# Nanobody design against Thermus DNA polymerase

The target was DNA polymerase from Thermus, possibly a single domain of it.

Target sequence: MATSLERDKEAVLQALAPYLQGRGVKLILYGSHARQEAGRGSDLDLALLGPKPLGELLPLLREALEEAPVLRRVDLVDLGEVDPAFRERVLREGVVWAEF

Starting nanobody, numbered sequentially along the chain: QVQLQESGGGLVQAGGSLRLSCAASGRTSSIVVMGWYRQAPGKEREFVATIIWIGEPFYADSVKGRFTISRDNAKNTVYLQMNSLKPEDTAVYYCAAYGLVPDEELLGYRLEEYWGQGTQVTVSS

A model of the two together, with the target as the first chain:
């Protein structure tokens, strides 16, 4: 049986794929889930890492996730637009879920 | 299973330039990020620059505009061009690489960290 995390991952991938397919963008799980410290109600912290910043695409991706059947609340960031310390933390602790 | 070898360190006068190299060997196909860190005596290791194999490089604020990281994919090598060097840049410079390994519990791949032995950069005033 698929876990709730497995179902949320699939929903995220289906929501993002139409916008990201073929762009070489990685989807990274980070935060409490990646550290295996998540409790009930923990947000799903997701990051994108591509060859260039996503720019205006990022709001569209966030909207797509709001409409997707994801059980957890999703927080999505673009590693191309964050400060270096935050990016390094995400890279060290994160788990790559997919590449588009 | 990834080995990193740095070269190019040395002694240089303030205002001068050096170019560091880091060659990766072993299971290099899993490497997705490479970068440079440095450690001055008595200080913690600090971030300098990273490059994602298909993305734009990222730099620490203290080196922006002076340092440039680049990559030669054919040689699995990254470079750090250091210009306008200051005595404060004196440190051992370490190459780091991050490769993908499976993480079945989290349904993906996590990054595993690999380090070189370091190369000394000394900037005299």
């Amino acid at each position: 049986m698929a876990t709730s995390l497995e179902r949320d991952k699939e929903a995220v991938l289906q929501a993002l794929a139409p916008y990201l397919q073929g762009r070489g963008v990685k989807l990274i799980l980070y935060g409490s889930h990646a550290r295996q410290e998540a409790g009930r109600g923990s947000d799903l912290d997701l990051a994108l890492l591509g060859p260039k910043p996503l720019g205006e695409l990022l709001p569209l991706l966030r909207e797509a996730l709001e409409e997707a059947p994801v059980l957890r609340r999703v927080d999505l960031v673009d590693l191309g637009e964050v400060d270096p310390a935050f990016r390094e933390r995400v890279l060290r602790e994160g788990v790559v879920w997919a590449e588009f | 299973q990834v080995q990193l070898q740095e070269s190019g360190g040395g002694l240089v006068q303030a205002g001068g330039s050096l170019r560091l190299s880091c060659a990766a060997s072993g299971r290099t196909s899993s490497i997705v990020v490479m970068g440079w860190y440095r450690q001055a005596p008595g200080k913690e290791r600090e971030f300098v620059a990273t490059i994602i194999w298909i993305g734009e490089p990222f730099y620490a604020d203290s080196v922006k505009g002076r340092f440039t990281i680049s990559r030669d994919n054919a040689k699995n090598t990254v470079y750090l061009q250091m210009n306008s060097l200051k005595p404060e840049d004196t440190a051992v410079y370490y190459c780091a690489a991050y490769g993908l390994v499976p993480d079945e519990e989290l349904l993906g791949y996590r990054l595993e960290e690999y380090w070189g032995q370091g190369t000394q950069v000394t900037v005299s005033s």

All structures and changes in binding were predicted by computation, and none was confirmed by measurement.

## CDR2 and the middle of CDR3

The first step combined G55Y in CDR2 with R110V in CDR3. This binder was predicted to stick less well than the starting design, which served as the reference. Binder G55 had only grazed target P51, while R110 had hydrogen-bonded to the backbone of target A34. The variant could not be placed reliably on the target, and the loss could not be assigned to either substitution alone.

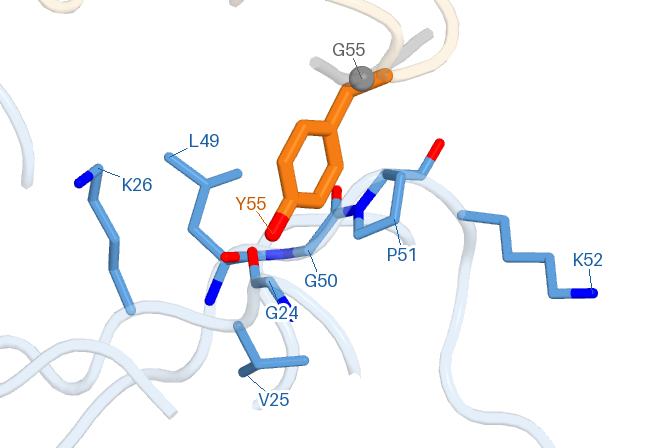
G55Y overlaid on the earlier pose near target L49, G50 and P51, with the old residue gray, the new side chain orange and target residues blue. Only one of the repeated predictions is pictured each time, with dashes for its possible hydrogen bonds; the text follows the consensus of the predictions, so the two can differ.

L106Q, in CDR3, looked like a large downgrade in silico. The leucine had rested against target A34, Q36 and V95, with a backbone hydrogen bond to target W97. No dependable pose emerged for glutamine, but its polar amide was probably a poor match for this partly nonpolar patch.

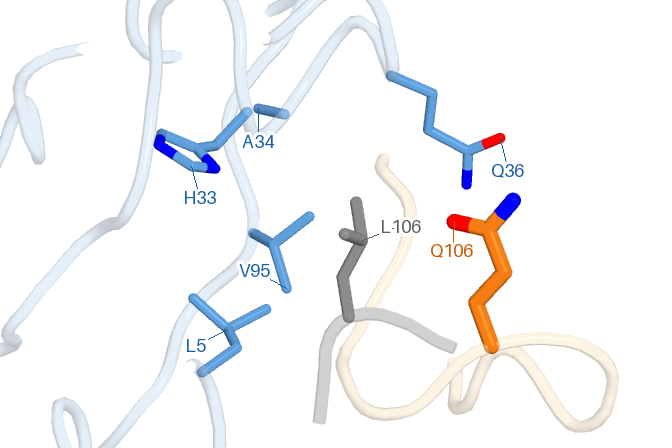
L106Q overlaid on the earlier pose, with target A34, Q36 and V95.

Relative to the reference, F58Y in CDR2 together with L106Y in CDR3 made the predicted interaction much weaker. Binder F58 had lain against target G80 and R87, and the new contacts were uncertain. A tyrosine ring may have been too bulky for the leucine's site beside target A34 and V95, although the added hydroxyl at binder position 58 could also have contributed.

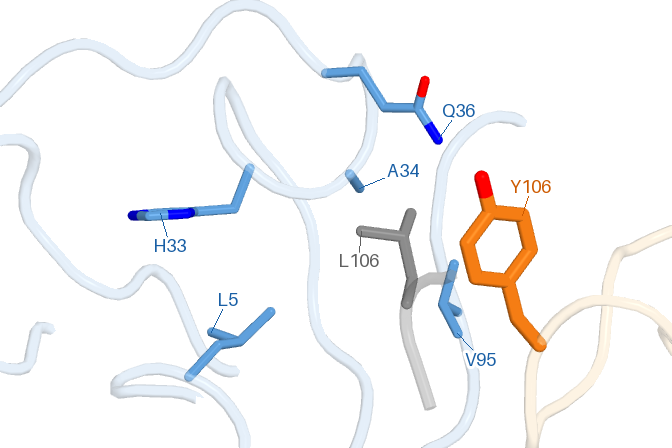
L106Y overlaid on the earlier pose, with target H33, A34, Q36 and V95.

The verdict on E105G, in CDR3, was poorer predicted binding. The glutamate had hydrogen-bonded to target Q36. Glycine removes that side chain and also makes a loop more flexible, and without a trustworthy pose this step could not separate the two effects.

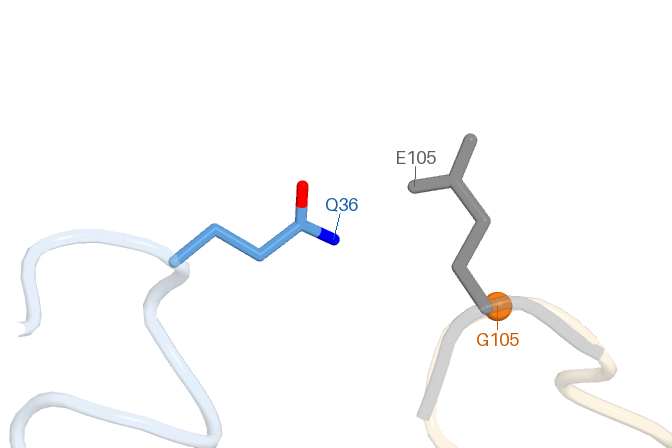
E105G beside target Q36.

## CDR3 from position 98 to 110

The binder bearing Y98E was predicted to hold the target far less well than the reference. The tyrosine had made only glancing contact with target E88 and R92, and the variant's placement was unresolved. Such light contacts did not explain so large a loss, though an acid near target E88 could have been repelled.

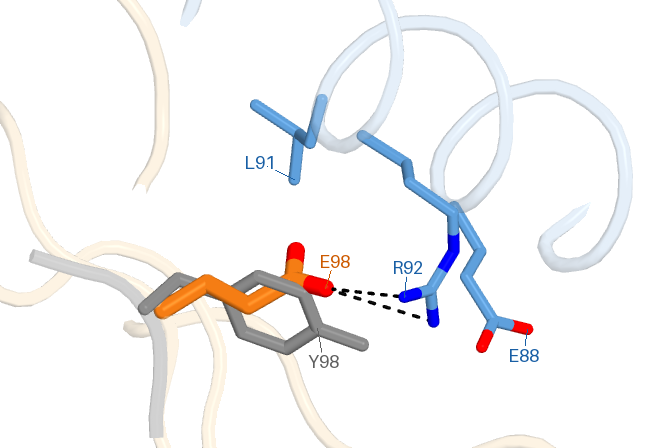
Y98E with target E88, L91 and R92.

In silico, L100H came out as a downgrade. The leucine had made a hydrophobic contact with target V96. A more polar, rigid imidazole may have fitted that surface less well, but there was no reliable structure to confirm it.

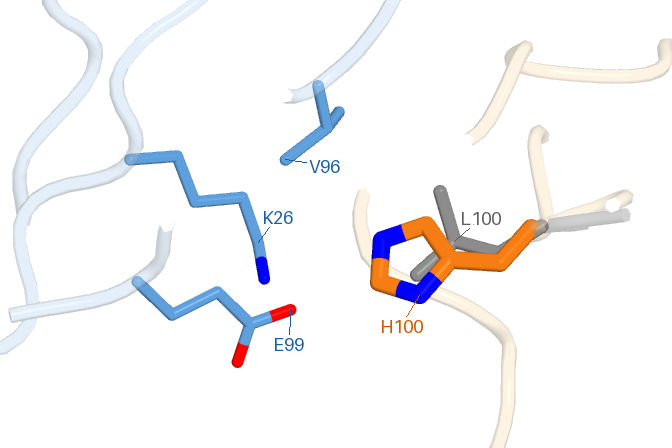
L100H with target K26, V96 and E99.

Compared with the reference, L106N weakened the modelled interaction. The binder again lacked a well-defined pose. Asparagine is close to leucine in size, so the result suggested that the patch around target A34 and V95 needed nonpolar character as well as a suitable shape.

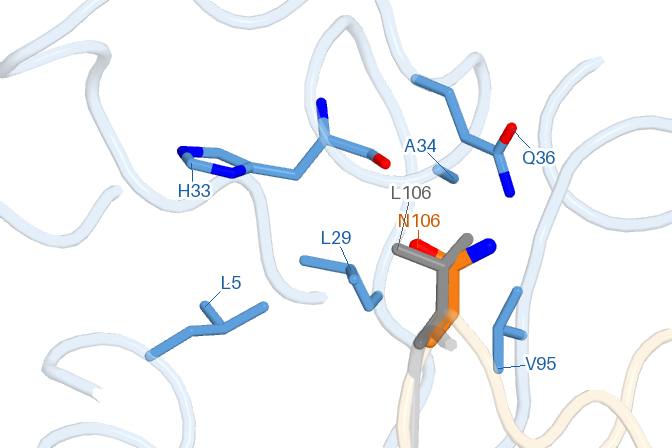
L106N with target A34, Q36 and V95.

For R110F, the result was much poorer predicted binding. A phenylalanine side chain cannot donate the hydrogen bond that arginine had made to the backbone of target A34. Losing that bond was a plausible cause, although the new contacts could not be established.

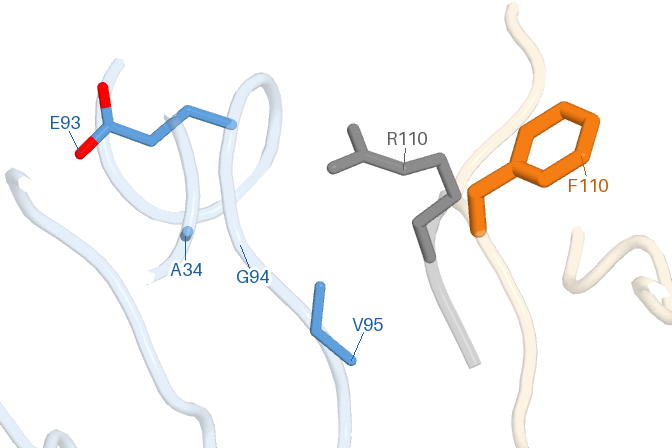
R110F overlaid on the earlier pose, with target A34, E93, G94 and V95.

## Early CDR3, opposite target K26 and E88

The binder bearing L100E was predicted to stick far better than the reference. Where leucine had touched target V96, glutamate formed a salt bridge with target K26. Other contacts appeared too: binder Y98 hydrogen-bonded to target E88, binder L111 made a backbone-to-backbone hydrogen bond with target G94, and binder E113 settled against target R92. Pairing the lysine with an acid may have helped seat the whole loop. L100E was carried forward in the new reference.

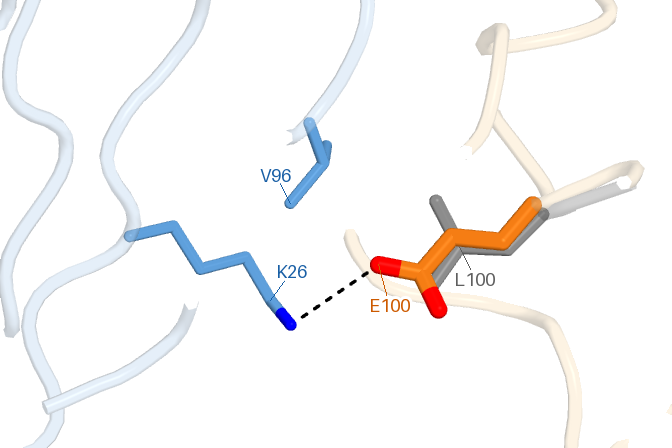
L100E with target K26 and V96.

Checked computationally, E100T looked like a downgrade from that reference. The salt bridge with target K26 disappeared, and threonine made no lasting contact in its place. Together with the leucine and histidine results, this pointed to a need for negative charge and reach, which polarity alone did not meet.

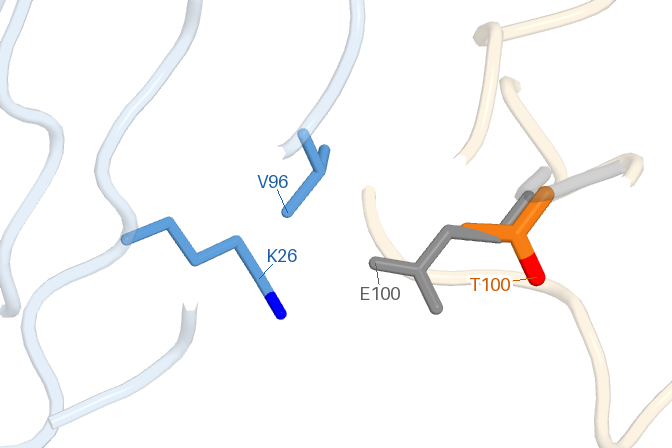
E100T with target K26 and V96.

Relative to the reference, Y98Q made the computed interaction weaker. By now the tyrosine hydrogen-bonded to target E88 and lay against target L91 and R92. Glutamine kept the L91 contact and bonded to its backbone, but gave up the other two partners. The bond from binder L111 to target G94 was also lost, as was the contact of binder E113 with target R92. Since glutamate had also fared badly here, the aromatic ring probably helped support CDR3 against this target helix.

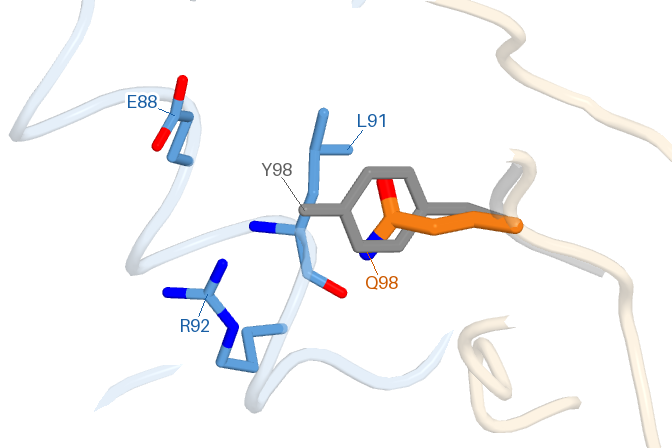
Y98Q with target E88, L91 and R92.

## CDR2 beside target P51

G55I gave much poorer predicted binding. Glycine had merely brushed target P51, whereas isoleucine reached target L49. However, the backbone hydrogen bonds from binder E56 to target P51 and from binder L111 to target G94 vanished, along with the packing of binder E113 against target R92. A branched side chain may have distorted a turn suited to glycine, which would also fit the earlier loss with the pair containing G55Y.

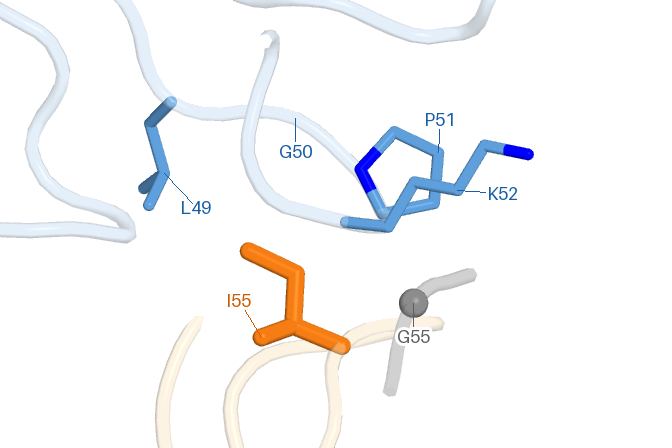
G55I with target L49, G50, P51 and K52.

## CDR3 along target Q36, V95 and V96

The binder bearing E105A was expected to stick about as well as the reference. Alanine gave up the hydrogen bond to target Q36 and scarcely touched that residue, so the bond appeared dispensable. The earlier glycine penalty, though seen before L100E, therefore more likely reflected loop flexibility. E105A was not carried forward.

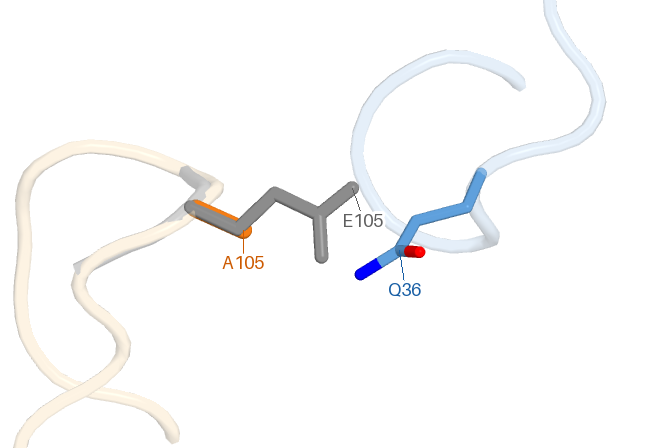
E105A beside target Q36.

L106D registered as a large downgrade in silico. No convincing pose replaced the leucine's packing against target A34, Q36 and V95. Burying a charge there would probably be costly, in keeping with the losses from glutamine and asparagine.

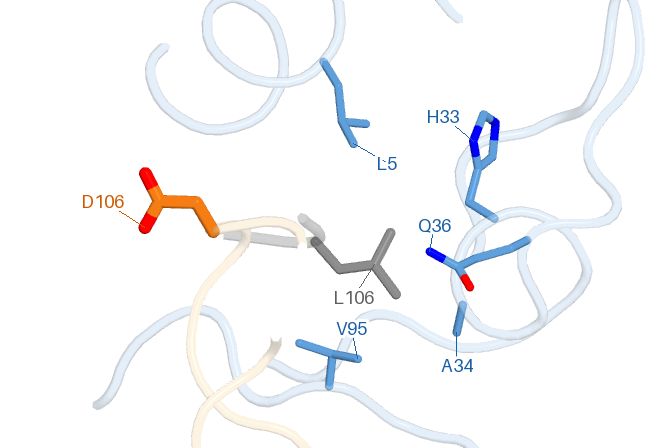
L106D overlaid on the earlier pose, with target A34, Q36 and V95.

Against the reference, Y109T made the predicted interaction much weaker. The backbone-to-backbone hydrogen bond with target V96 survived, and binder E100 even gained contact with that valine. The neighboring binder R110, however, lost its hydrogen bonds to the backbones of target A34 and E93. The tyrosine ring may have held the loop in a shape that positioned the arginine.

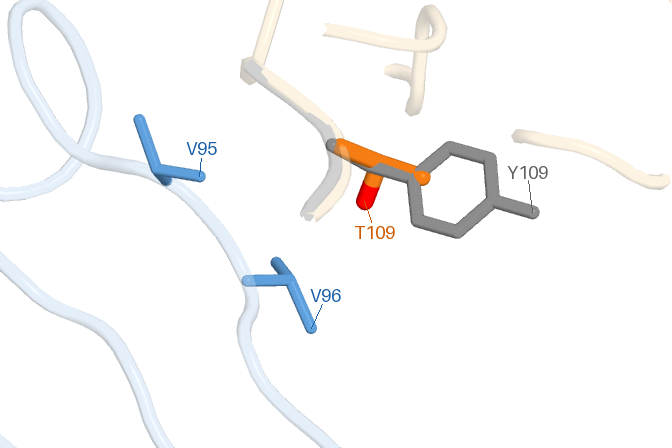
Y109T with target V95 and V96.

## CDR2 and the flanks of CDR3

For I52T in CDR2 combined with E112S in CDR3, the outcome was improved predicted binding. Threonine touched target L49 as isoleucine had, and neither residue at binder position 112 held a steady target contact. Binder F58 exchanged its contact with target G80 for one with P84, and binder E56 lost its backbone bond to target P51. These shifts did not explain the gain, and neither substitution was tried alone. Both joined L100E in the new reference.

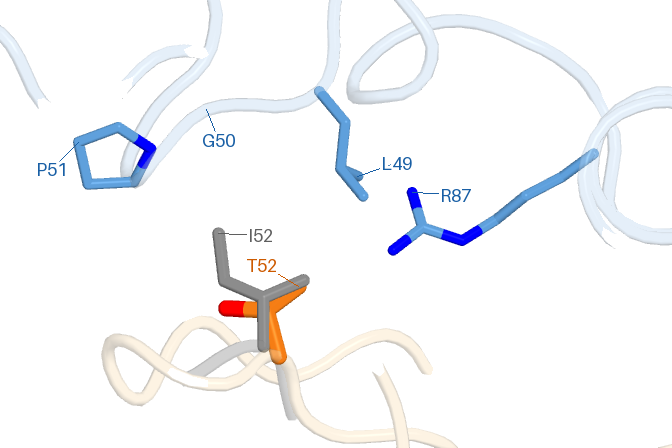
I52T with target L49, G50, P51 and R87.

With E113D, late in CDR3, the binder was predicted to stick far less well than the reference. The glutamate had packed against target R92 and formed a salt bridge with it. Aspartate keeps the charge but is one methylene shorter, so it may have lacked the reach. The variant's pose was too uncertain to tell.

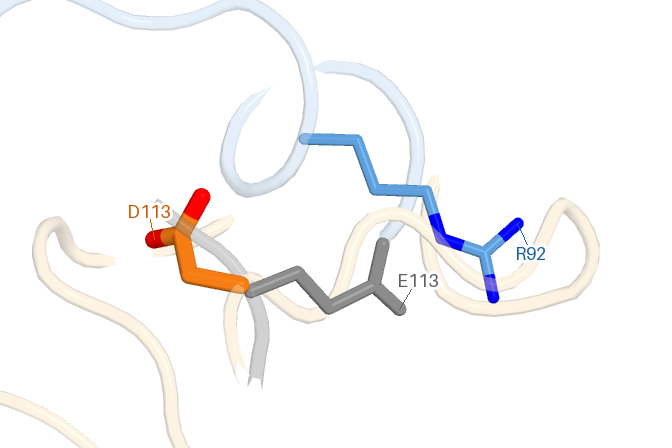
E113D overlaid on the earlier pose, beside target R92.

E56H, in CDR2, looked like a wash in silico. Histidine retained the glutamate's packing against target P51 and added a hydrogen bond to its backbone. Binder F58 meanwhile left target P84 and picked up target L49 and G80. The added contacts brought no clear benefit, and the reference kept E56.

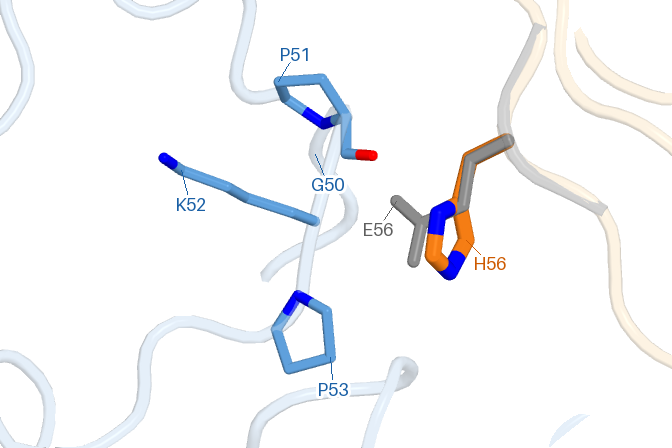
E56H with target G50, P51, K52 and P53.

Relative to the reference, V101T in CDR3 made the predicted interaction stronger. Neither valine nor threonine touched the target consistently, so contacts offered no explanation. Exchanging a methyl for a hydroxyl may have suited the loop's shape or its exposure to water. V101T was kept.

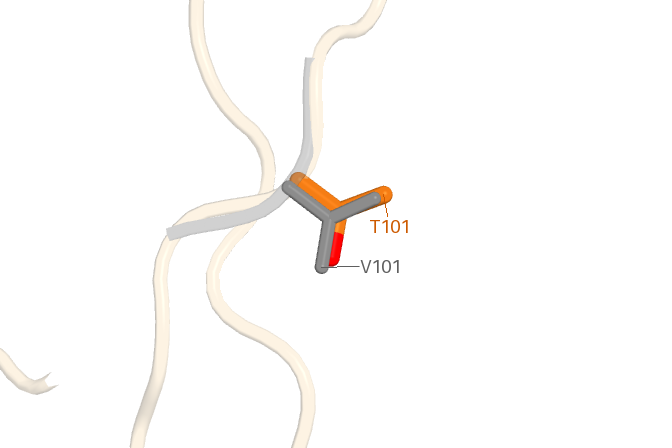
V101T, with no target residue near enough to be drawn.

## The whole interface

The best design carried I52T, L100E, V101T and E112S. It was predicted to bind far better than the starting nanobody, and its interface was modelled with confidence.

Final sequence: QVQLQESGGGLVQAGGSLRLSCAASGRTSSIVVMGWYRQAPGKEREFVATITWIGEPFYADSVKGRFTISRDNAKNTVYLQMNSLKPEDTAVYYCAAYGETPDEELLGYRLSEYWGQGTQVTVSS

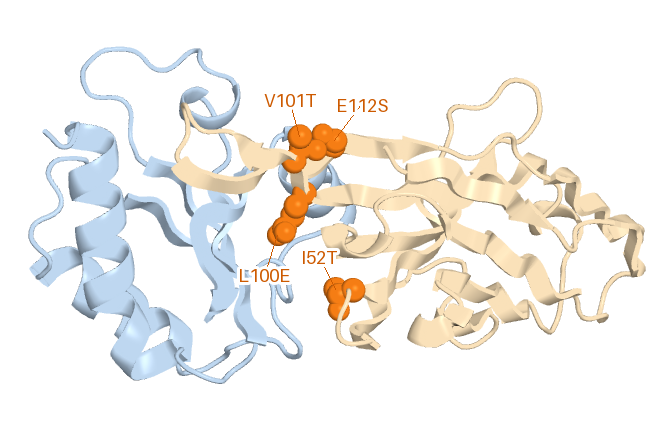
The final complex, with the target pale blue, the binder pale orange and the side chains that differ from the start as orange spheres.

The predictions favored an interface carried mainly by CDR3. The clearest single gain came from glutamate at binder position 100, opposite target K26. Also preferred were tyrosine at 98 against target E88, L91 and R92, leucine at 106 on target A34, Q36 and V95, and arginine at 110 to bond with the target backbone. Binder Y109 was favored over threonine, possibly for loop support. Binder E113 was strongly favored over aspartate, although its salt bridge with target R92 was not among the final model's contacts.

Around this core, the predictions favored glycine at binder position 55, threonine at 101, and T52 with S112 as a pair. Binder positions 56 and 105 tolerated histidine and alanine, respectively. Binder V32, V33, Y37, F47, W53, I54, L107 and L111 also touched the target but were never varied, so their preferences remained open.

The predictions argued against polar or charged replacements for binder L106, glycine at 105, bulk at 55, an aromatic ring at 110, and removal of the ring at 98 or 109. They also argued against judging a substitution by its own contacts alone, since several losses coincided with hydrogen bonds breaking elsewhere in the interface.